Mutating a minibinder against a CENP-V/GFA domain-containing protein

The target is a CENP-V/GFA domain-containing protein from leotiomyceta.

Target sequence: MTLSGSCMCGEIAYSSSSEPKVTALCHCVDCQKWTGSAYTSNAVVPEDSFQVKKGEPKWYDTIGESGGKNRHFFCSNCGSSLYGKLDIMPGDIVIKAGSLDNGATNLNNNVDVEFYCKDRVGFVAQQEEAKQLPRFIGSS

Starting binder sequence: SEERERRFYRALRRIYDFLAEIYQHHGEDGRLTAAQRAELYDFFVHYLRREARRFGLPGYRRLTRDDFDRFFAAHGNRATADEFERFLRRLA

Structure prediction before any mutation:
Amino acid sequence: MTLSGSCMCGEIAYSSSSEPKVTALCHCVDCQKWTGSAYTSNAVVPEDSFQVKKGEPKWYDTIGESGGKNRHFFCSNCGSSLYGKLDIMPGDIVIKAGSLDNGATNLNNNVDVEFYCKDRVGFVAQQEEAKQLPRFIGSS
Amino acid sequence: SEERERRFYRALRRIYDFLAEIYQHHGEDGRLTAAQRAELYDFFVHYLRREARRFGLPGYRRLTRDDFDRFFAAHGNRATADEFERFLRRLA
């Protein structure tokens, strides 16, 4: 199933020819700040299946706990958070599911894993069928 | 059914691809710490049980930590999804 997404103003659009490998919620503080929300909703797709079809997103980098770069792509006109590219996941694009054209409903209520559950805001219930991780996989 | 089984293994192959990429970065020489291996094993067993339930298939309770560790020791961090699927089918 092909995925498509765009920013609020429509200046940036992207697609993925692949279904998500994994769907996830991330509760980390950076994700909270980036979205102004309690967490991000994410769809992980192979980078070779991902294409920016319109416009040119801007990005902002943070450094993760492992020392790797976390690149946050967004629309500089409307501020929409679109996708991320992480050095720790070099073959993947992490789509912010809220930027999909039908929003997060494109994920059919599937959440495989929740990352950074140590930062979960108290009013947010965990997803019962999702794997719960205090941090990211493999961090030590 | 055979179609349900195909969808089940397709789902497992997708999560395997995600995990394999992580192995390549966290196991720089193919070695993860014991804590990291335990976390990955727990993740995969959770997902395996969930998908078996969702697709109405028997659980794969036979996957042990030793089996998981032996698979990656034998195949390294570049083991393919085809190799992993064949491994799981032998345990079934």

All structures and binding outcomes here are computed predictions, and none is measured in an experiment.

Problem 1. What happens to binding when the starting binder, our first baseline, takes E to N at position 39, Y to L at position 47 and R to P at position 50?

Solution. It likely drops sharply, and no reliable complex is predicted. In the baseline, these residues contact target L133, G138, V111, D112 and E129. Proline cannot make the salt bridge from binder R50 to target D112 and may distort helix 2, but the mutations' effects are not separated.

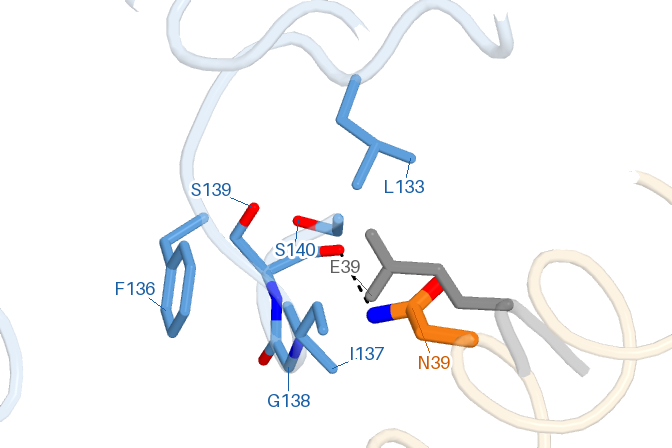
E to N at position 39, with the old side chain gray, the new one orange and target residues, including L133 and G138, blue. Each close-up shows one of several predicted models, with close polar atoms joined by dashes; the text follows the consensus of the predictions, so the two can differ.

Problem 2. Does R to K at position 50 improve recognition of the target?

Solution. No, predicted recognition is about the same. Lysine keeps the salt bridge to target D112 and the hydrogen bond to the V111 backbone, while trading a bond to E129 for one to N110. Preserving the positive charge seems sufficient here. The baseline stays.

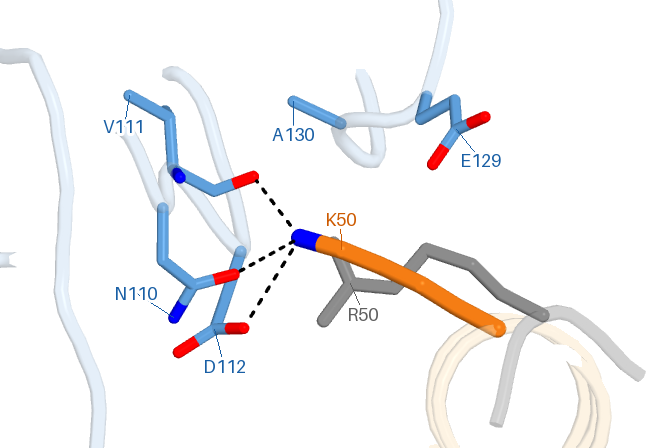
R to K at position 50, near target N110, V111, D112 and E129.

Problem 3. Does R to Y at position 54 undermine what the baseline does well?

Solution. No, it is predicted to keep pace, though it is not adopted. Binder R54 hydrogen-bonds to target N110 and pairs with E129, whereas tyrosine makes no lasting contact. Those interactions appear dispensable, perhaps because binder R53 also pairs with target E129.

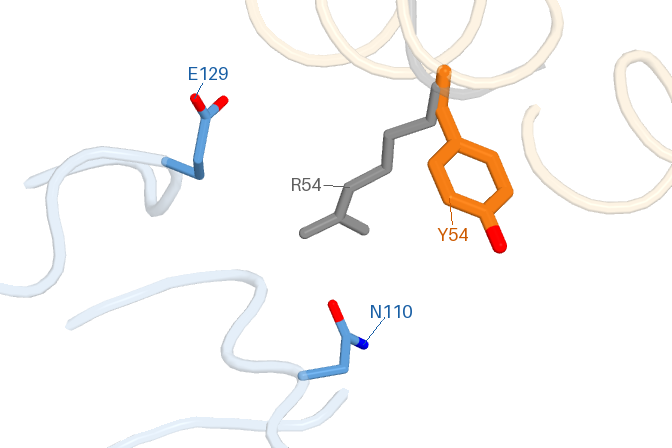
R to Y at position 54, beside target N110 and E129.

Problem 4. Would a variant with E to M at position 21, E to P at position 39 and Y to R at position 47 be preferred over the baseline?

Solution. No, the baseline is predicted to bind far better, and the variant's placement is uncertain. Methionine cannot reproduce binder E21's salt bridge to target K21 or its hydrogen bond to the G91 backbone, while proline may disrupt helix 2. Any of the mutations could contribute.

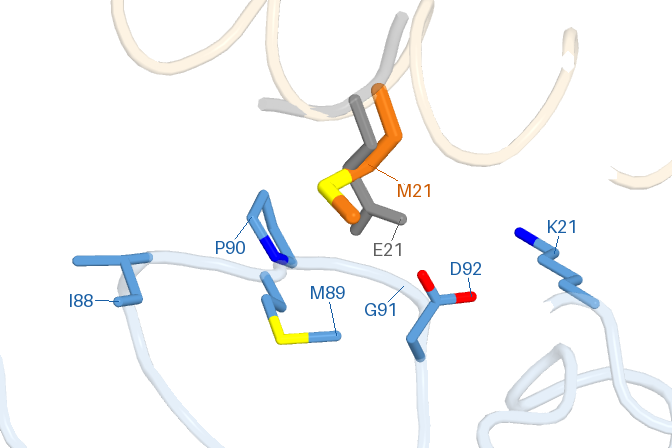
E to M at position 21, near target K21, P90 and G91.

Problem 5. If you try F to L at position 18, what outcome do you anticipate?

Solution. A large predicted decline, with no dependable binding arrangement. From helix 1, binder F18 nestles against target K21, V22, V44, M89 and I137. Leucine is also hydrophobic, so this largely nonpolar patch probably needs the ring's size and flat shape.

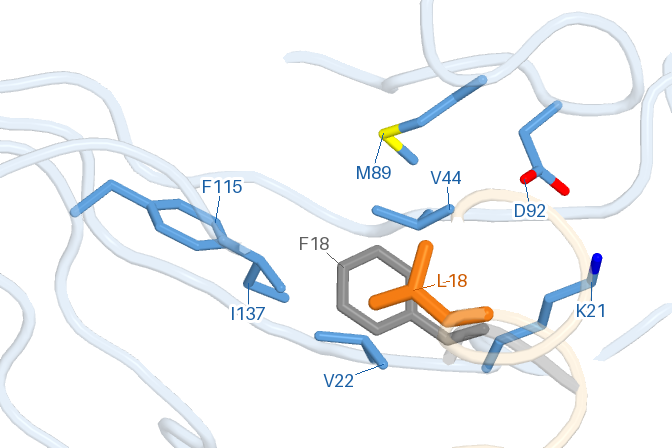
F to L at position 18, among target V22, V44, M89 and I137.

Problem 6. How do H to F at position 25, E to L at position 39 and D to Y at position 42 alter recognition?

Solution. Predicted recognition worsens greatly, leaving no trustworthy complex. Binder H25 rests against target I88 and P90, binder E39 hydrogen-bonds to the target G138 backbone, and binder D42 grazes target K131. Leucine's side chain cannot make that bond, one possible cause among several.

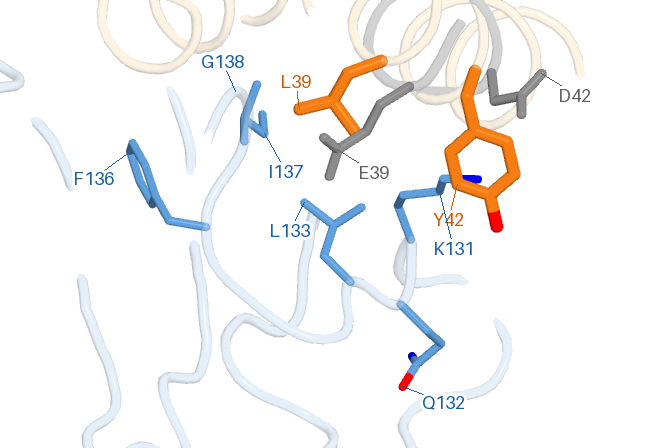
E to L at position 39 and D to Y at position 42, overlaid on the baseline's pose near target K131, L133 and G138.

Problem 7. What happens to binding with F to Q at position 43?

Solution. It likely falls steeply, and the binder cannot be placed with confidence. Binder F43 lies against target V113, K131 and I137. Polar glutamine is presumably a poor partner for two hydrophobic side chains and the hydrocarbon stem of a lysine.

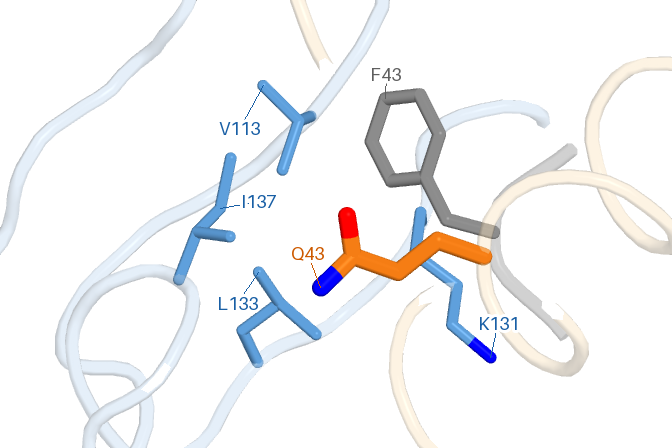
F to Q at position 43, near target V113, K131 and I137.

Problem 8. Does L to R at position 19 improve recognition of the target?

Solution. No, predicted recognition is far worse, with no reliable fit. Binder L19 only brushes target I137, so lost contacts hardly explain this. A long, charged side chain may disturb nonpolar packing at the interface or within the binder.

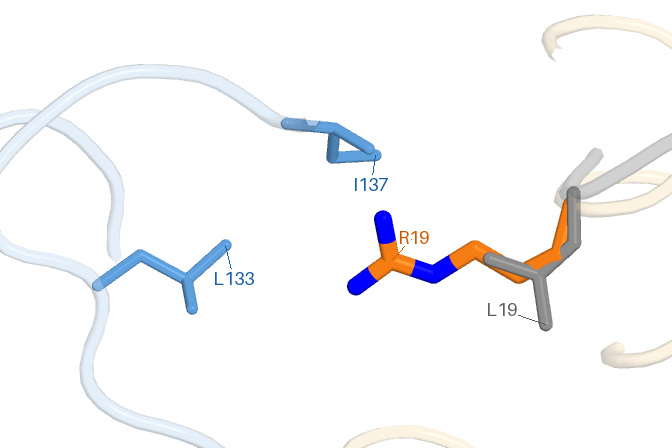
L to R at position 19, near target L133 and I137.

Problem 9. Do R to Y at position 14, Q to T at position 36 and R to L at position 53 undermine the baseline?

Solution. No, predicted binding holds level, and the baseline stays. Binder Y14 replaces a salt bridge to target E19 with a hydrogen bond. Threonine still touches target G138 but loses the backbone bond, and leucine gives up the salt bridge to target E129. Some packing by binder F18 and R50 also goes. The lost salt bridges appear nonessential.

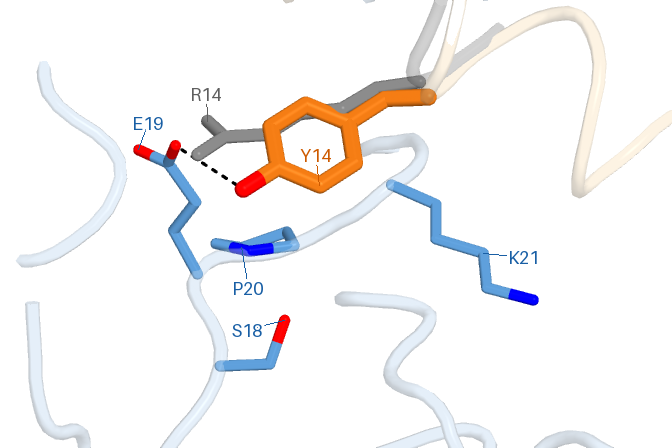
R to Y at position 14, beside target E19 and K21.

Problem 10. Would a variant with R to D at position 14, E to D at position 39 and F to M at position 43 be preferred over the baseline?

Solution. No, the prediction strongly favors the baseline and finds no convincing complex for the variant. Binder D14 may repel target E19, the shorter binder D39 may miss target G138, and methionine lacks the ring that meets target V113 and I137. This step cannot distinguish these explanations.

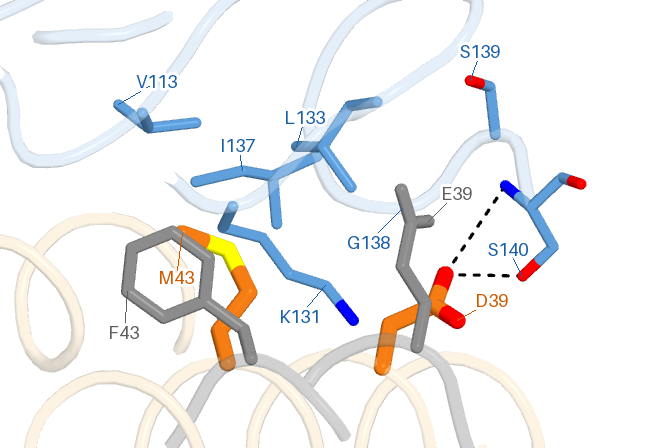
F to M at position 43 and E to D at position 39, near target V113, I137 and G138.

Problem 11. If you try H to F at position 46, what outcome do you anticipate?

Solution. A large predicted improvement, making this the new baseline. Histidine hydrogen-bonds to the target E129 backbone and touches A130 and K131. Phenylalanine gives up the bond and lies against all three, suggesting that this stretch prefers a nonpolar ring. Elsewhere, binder I15 and E39 gain contact with target D112 and I137, respectively, while binder E21 loses its salt bridge and binder I22 and H25 lose some packing.

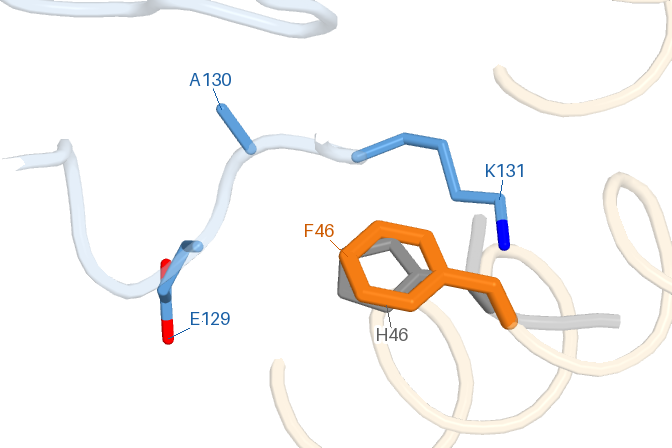
H to F at position 46, beside target E129, A130 and K131.

Problem 12. How does R to K at position 50 alter recognition in this new baseline?

Solution. Predicted recognition worsens. Lysine keeps its contacts with target E129 but now loses the salt bridge to D112. Binder I15 also loses contact with target D112, and binder R54 its pairing with target E129. The same mutation is neutral in step 2, so arginine's longer reach may matter more alongside binder F46.

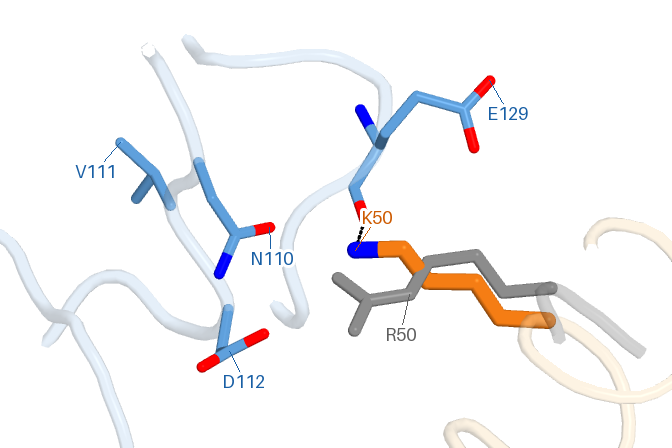
R to K at position 50, near target D112 and E129.

Problem 13. What happens to binding with E to R at position 5, E to D at position 21 and F to H at position 46?

Solution. It likely goes down. Binder position 5 makes no stable target contact either way. Shortening binder E21 removes packing against target M89 and P90 and the bond to G91, leaving a negative charge near target D92. Histidine makes backbone bonds to target E129 and K131, but reverses the favorable mutation of step 11 and probably contributes to the decline.

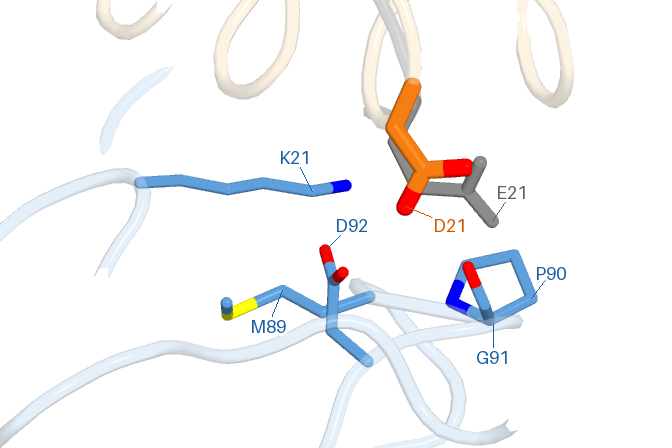
E to D at position 21, near target M89, P90, G91 and D92.

Problem 14. Do D to R at position 29, Y to M at position 47 and F to M at position 72 improve recognition?

Solution. Yes, predicted recognition improves, and all three enter the baseline. Of these positions, only 47 steadily touches the target: methionine stays against target D112 but loses tyrosine's backbone bond there and its contact with K131. Meanwhile, binder Q36 regains its bond to target G138 and binder L40 its packing against target I137, while binder I15, I22 and E39 lose some packing. The interface may settle more favorably, but no single mutation can be credited.

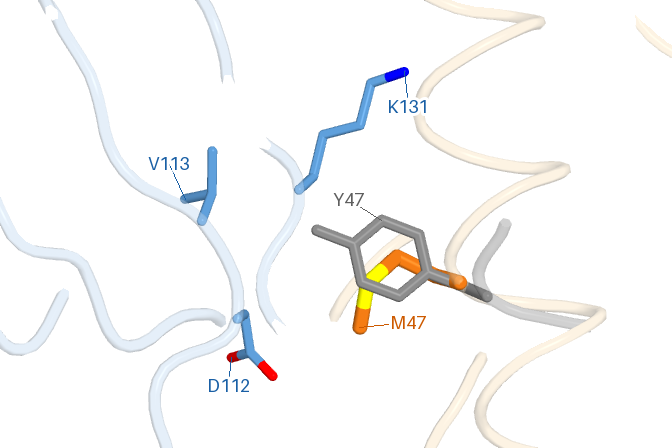
Y to M at position 47, near target D112, V113 and K131.

Problem 15. Do R to Y at position 13, H to Y at position 25 and E to A at position 28 undermine the baseline?

Solution. No, the variant is expected to match the baseline, which stays. Binder positions 13 and 28 have no persistent target contact. Binder Y25 keeps the packing against target I88 and P90 and touches D87 without histidine's backbone bond, so either ring seems acceptable. Near target K21, a new salt bridge from binder D17 may be offset by repulsion from binder R78.

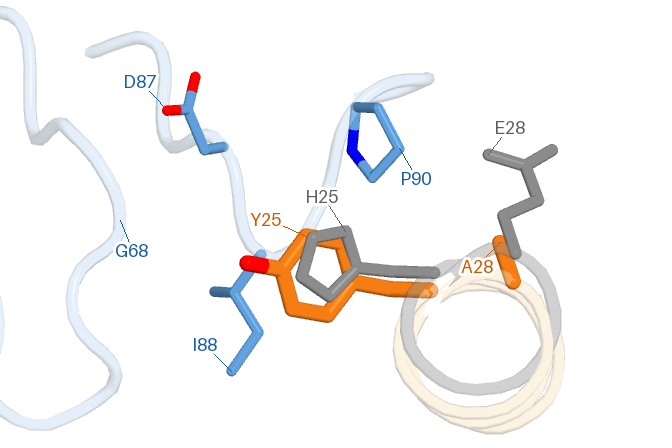
H to Y at position 25 and E to A at position 28, with target D87, I88 and P90.

Problem 16. Would a variant with H to V at position 25, M to G at position 47 and R to H at position 53 be preferred over the baseline?

Solution. No, the baseline is predicted to bind better. Valine keeps contact with target P90 but loses D87 and I88, glycine loses target D112, and histidine loses the salt bridge to target E129. Glycine may also loosen helix 2. Since step 9 tolerates losing that bridge, binder positions 25 and 47 are the likelier causes.

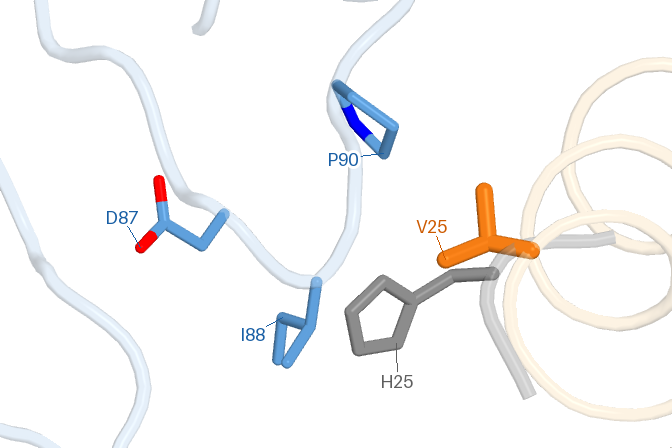
H to V at position 25, near target D87, I88 and P90.

Problem 17. If you try I to V at position 15, what outcome do you anticipate?

Solution. Essentially no predicted change, so the baseline stays. Isoleucine only skims target K21, V22 and D112, and valine still skims the first two. Binder I22 and F43 gain contact with target M89 and V22, respectively. Trimming this marginal hydrophobic contact appears to cost little.

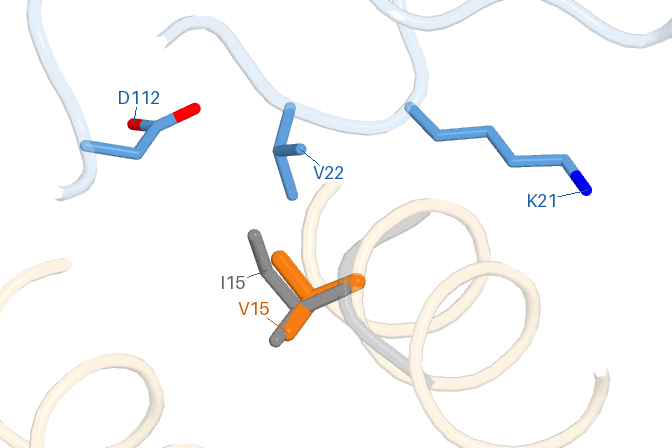
I to V at position 15, near target K21, V22 and D112.

Problem 18. How does H to Y at position 26 alter recognition?

Solution. Predicted recognition is about the same, and the mutation is not kept. Histidine lightly touches target I88 and G138, while tyrosine rests against G138 and hydrogen-bonds to its backbone. The added bond may do little more than replace one to water.

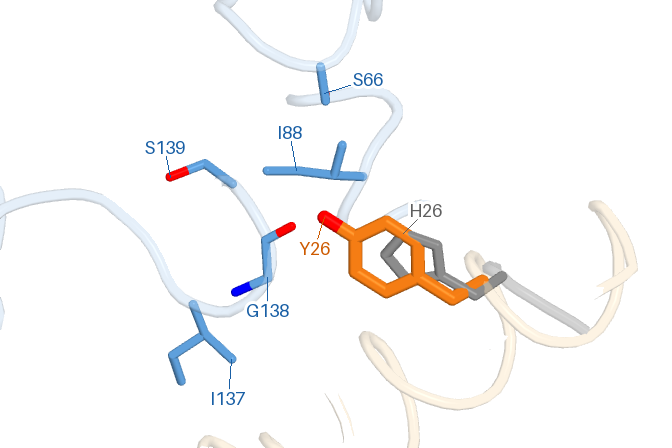
H to Y at position 26, near target I88 and G138.

Problem 19. What happens to binding with F to Y at position 18, L to F at position 19 and F to Y at position 46?

Solution. It likely drops sharply, and no credible complex emerges. Binder Y18 may push a hydroxyl into the nonpolar patch at target V22, V44 and M89. Binder F19 adds bulk near target I137, and binder Y46 adds polarity near target A130. Their separate effects are unknown.

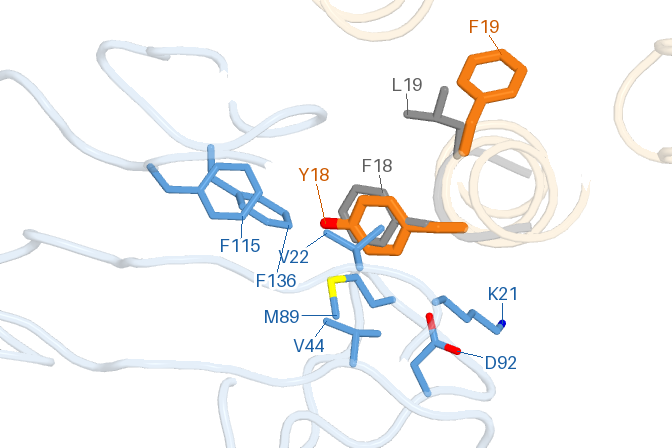
F to Y at position 18 and L to F at position 19, near target V22, V44 and M89.

The best design overall comes from step 14 and is predicted to bind far better than the start. It carries D to R at position 29, H to F at position 46, Y to M at position 47 and F to M at position 72.

Final binder sequence: SEERERRFYRALRRIYDFLAEIYQHHGERGRLTAAQRAELYDFFVFMLRREARRFGLPGYRRLTRDDFDRFMAAHGNRATADEFERFLRRLA

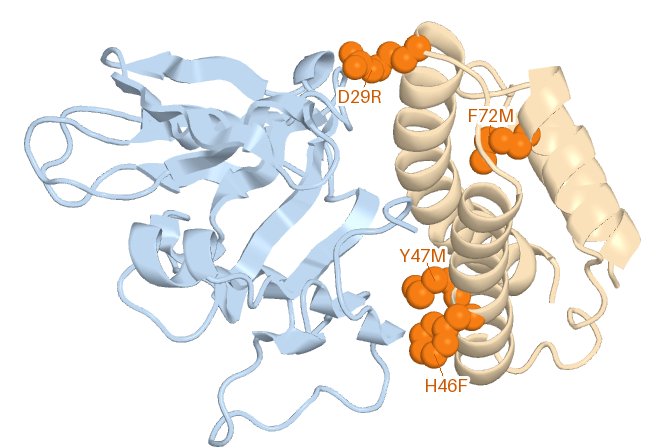
The final complex, with the target pale blue, the binder pale orange and side chains that differ from the start as orange spheres.

Against this target, the predictions favor an interface built around three binder phenylalanines. F18 covers target V22, V44, M89 and I137, F43 meets target V113, K131 and I137, and F46 lies along target E129 to K131. Single mutations support each: phenylalanine far outperforms leucine at 18, glutamine at 43 and histidine at 46.

Around these rings, the favored binder has R50 pairing with target D112, M47 resting against that same residue, and histidine or tyrosine at 25 against target I88 and P90. Glutamates at binder positions 21 and 39 reach the target backbone at G91 and G138. Every variant that changes either fares worse, though neither is changed alone. Binder positions 14, 15, 26, 36, 53 and 54 each tolerate a substitution.

The predictions argue against arginine at binder position 19 and, less directly, against proline or glycine in helix 2. They also favor checking conservative swaps in context, since lysine at binder position 50 is tolerated with H46 but costly with F46.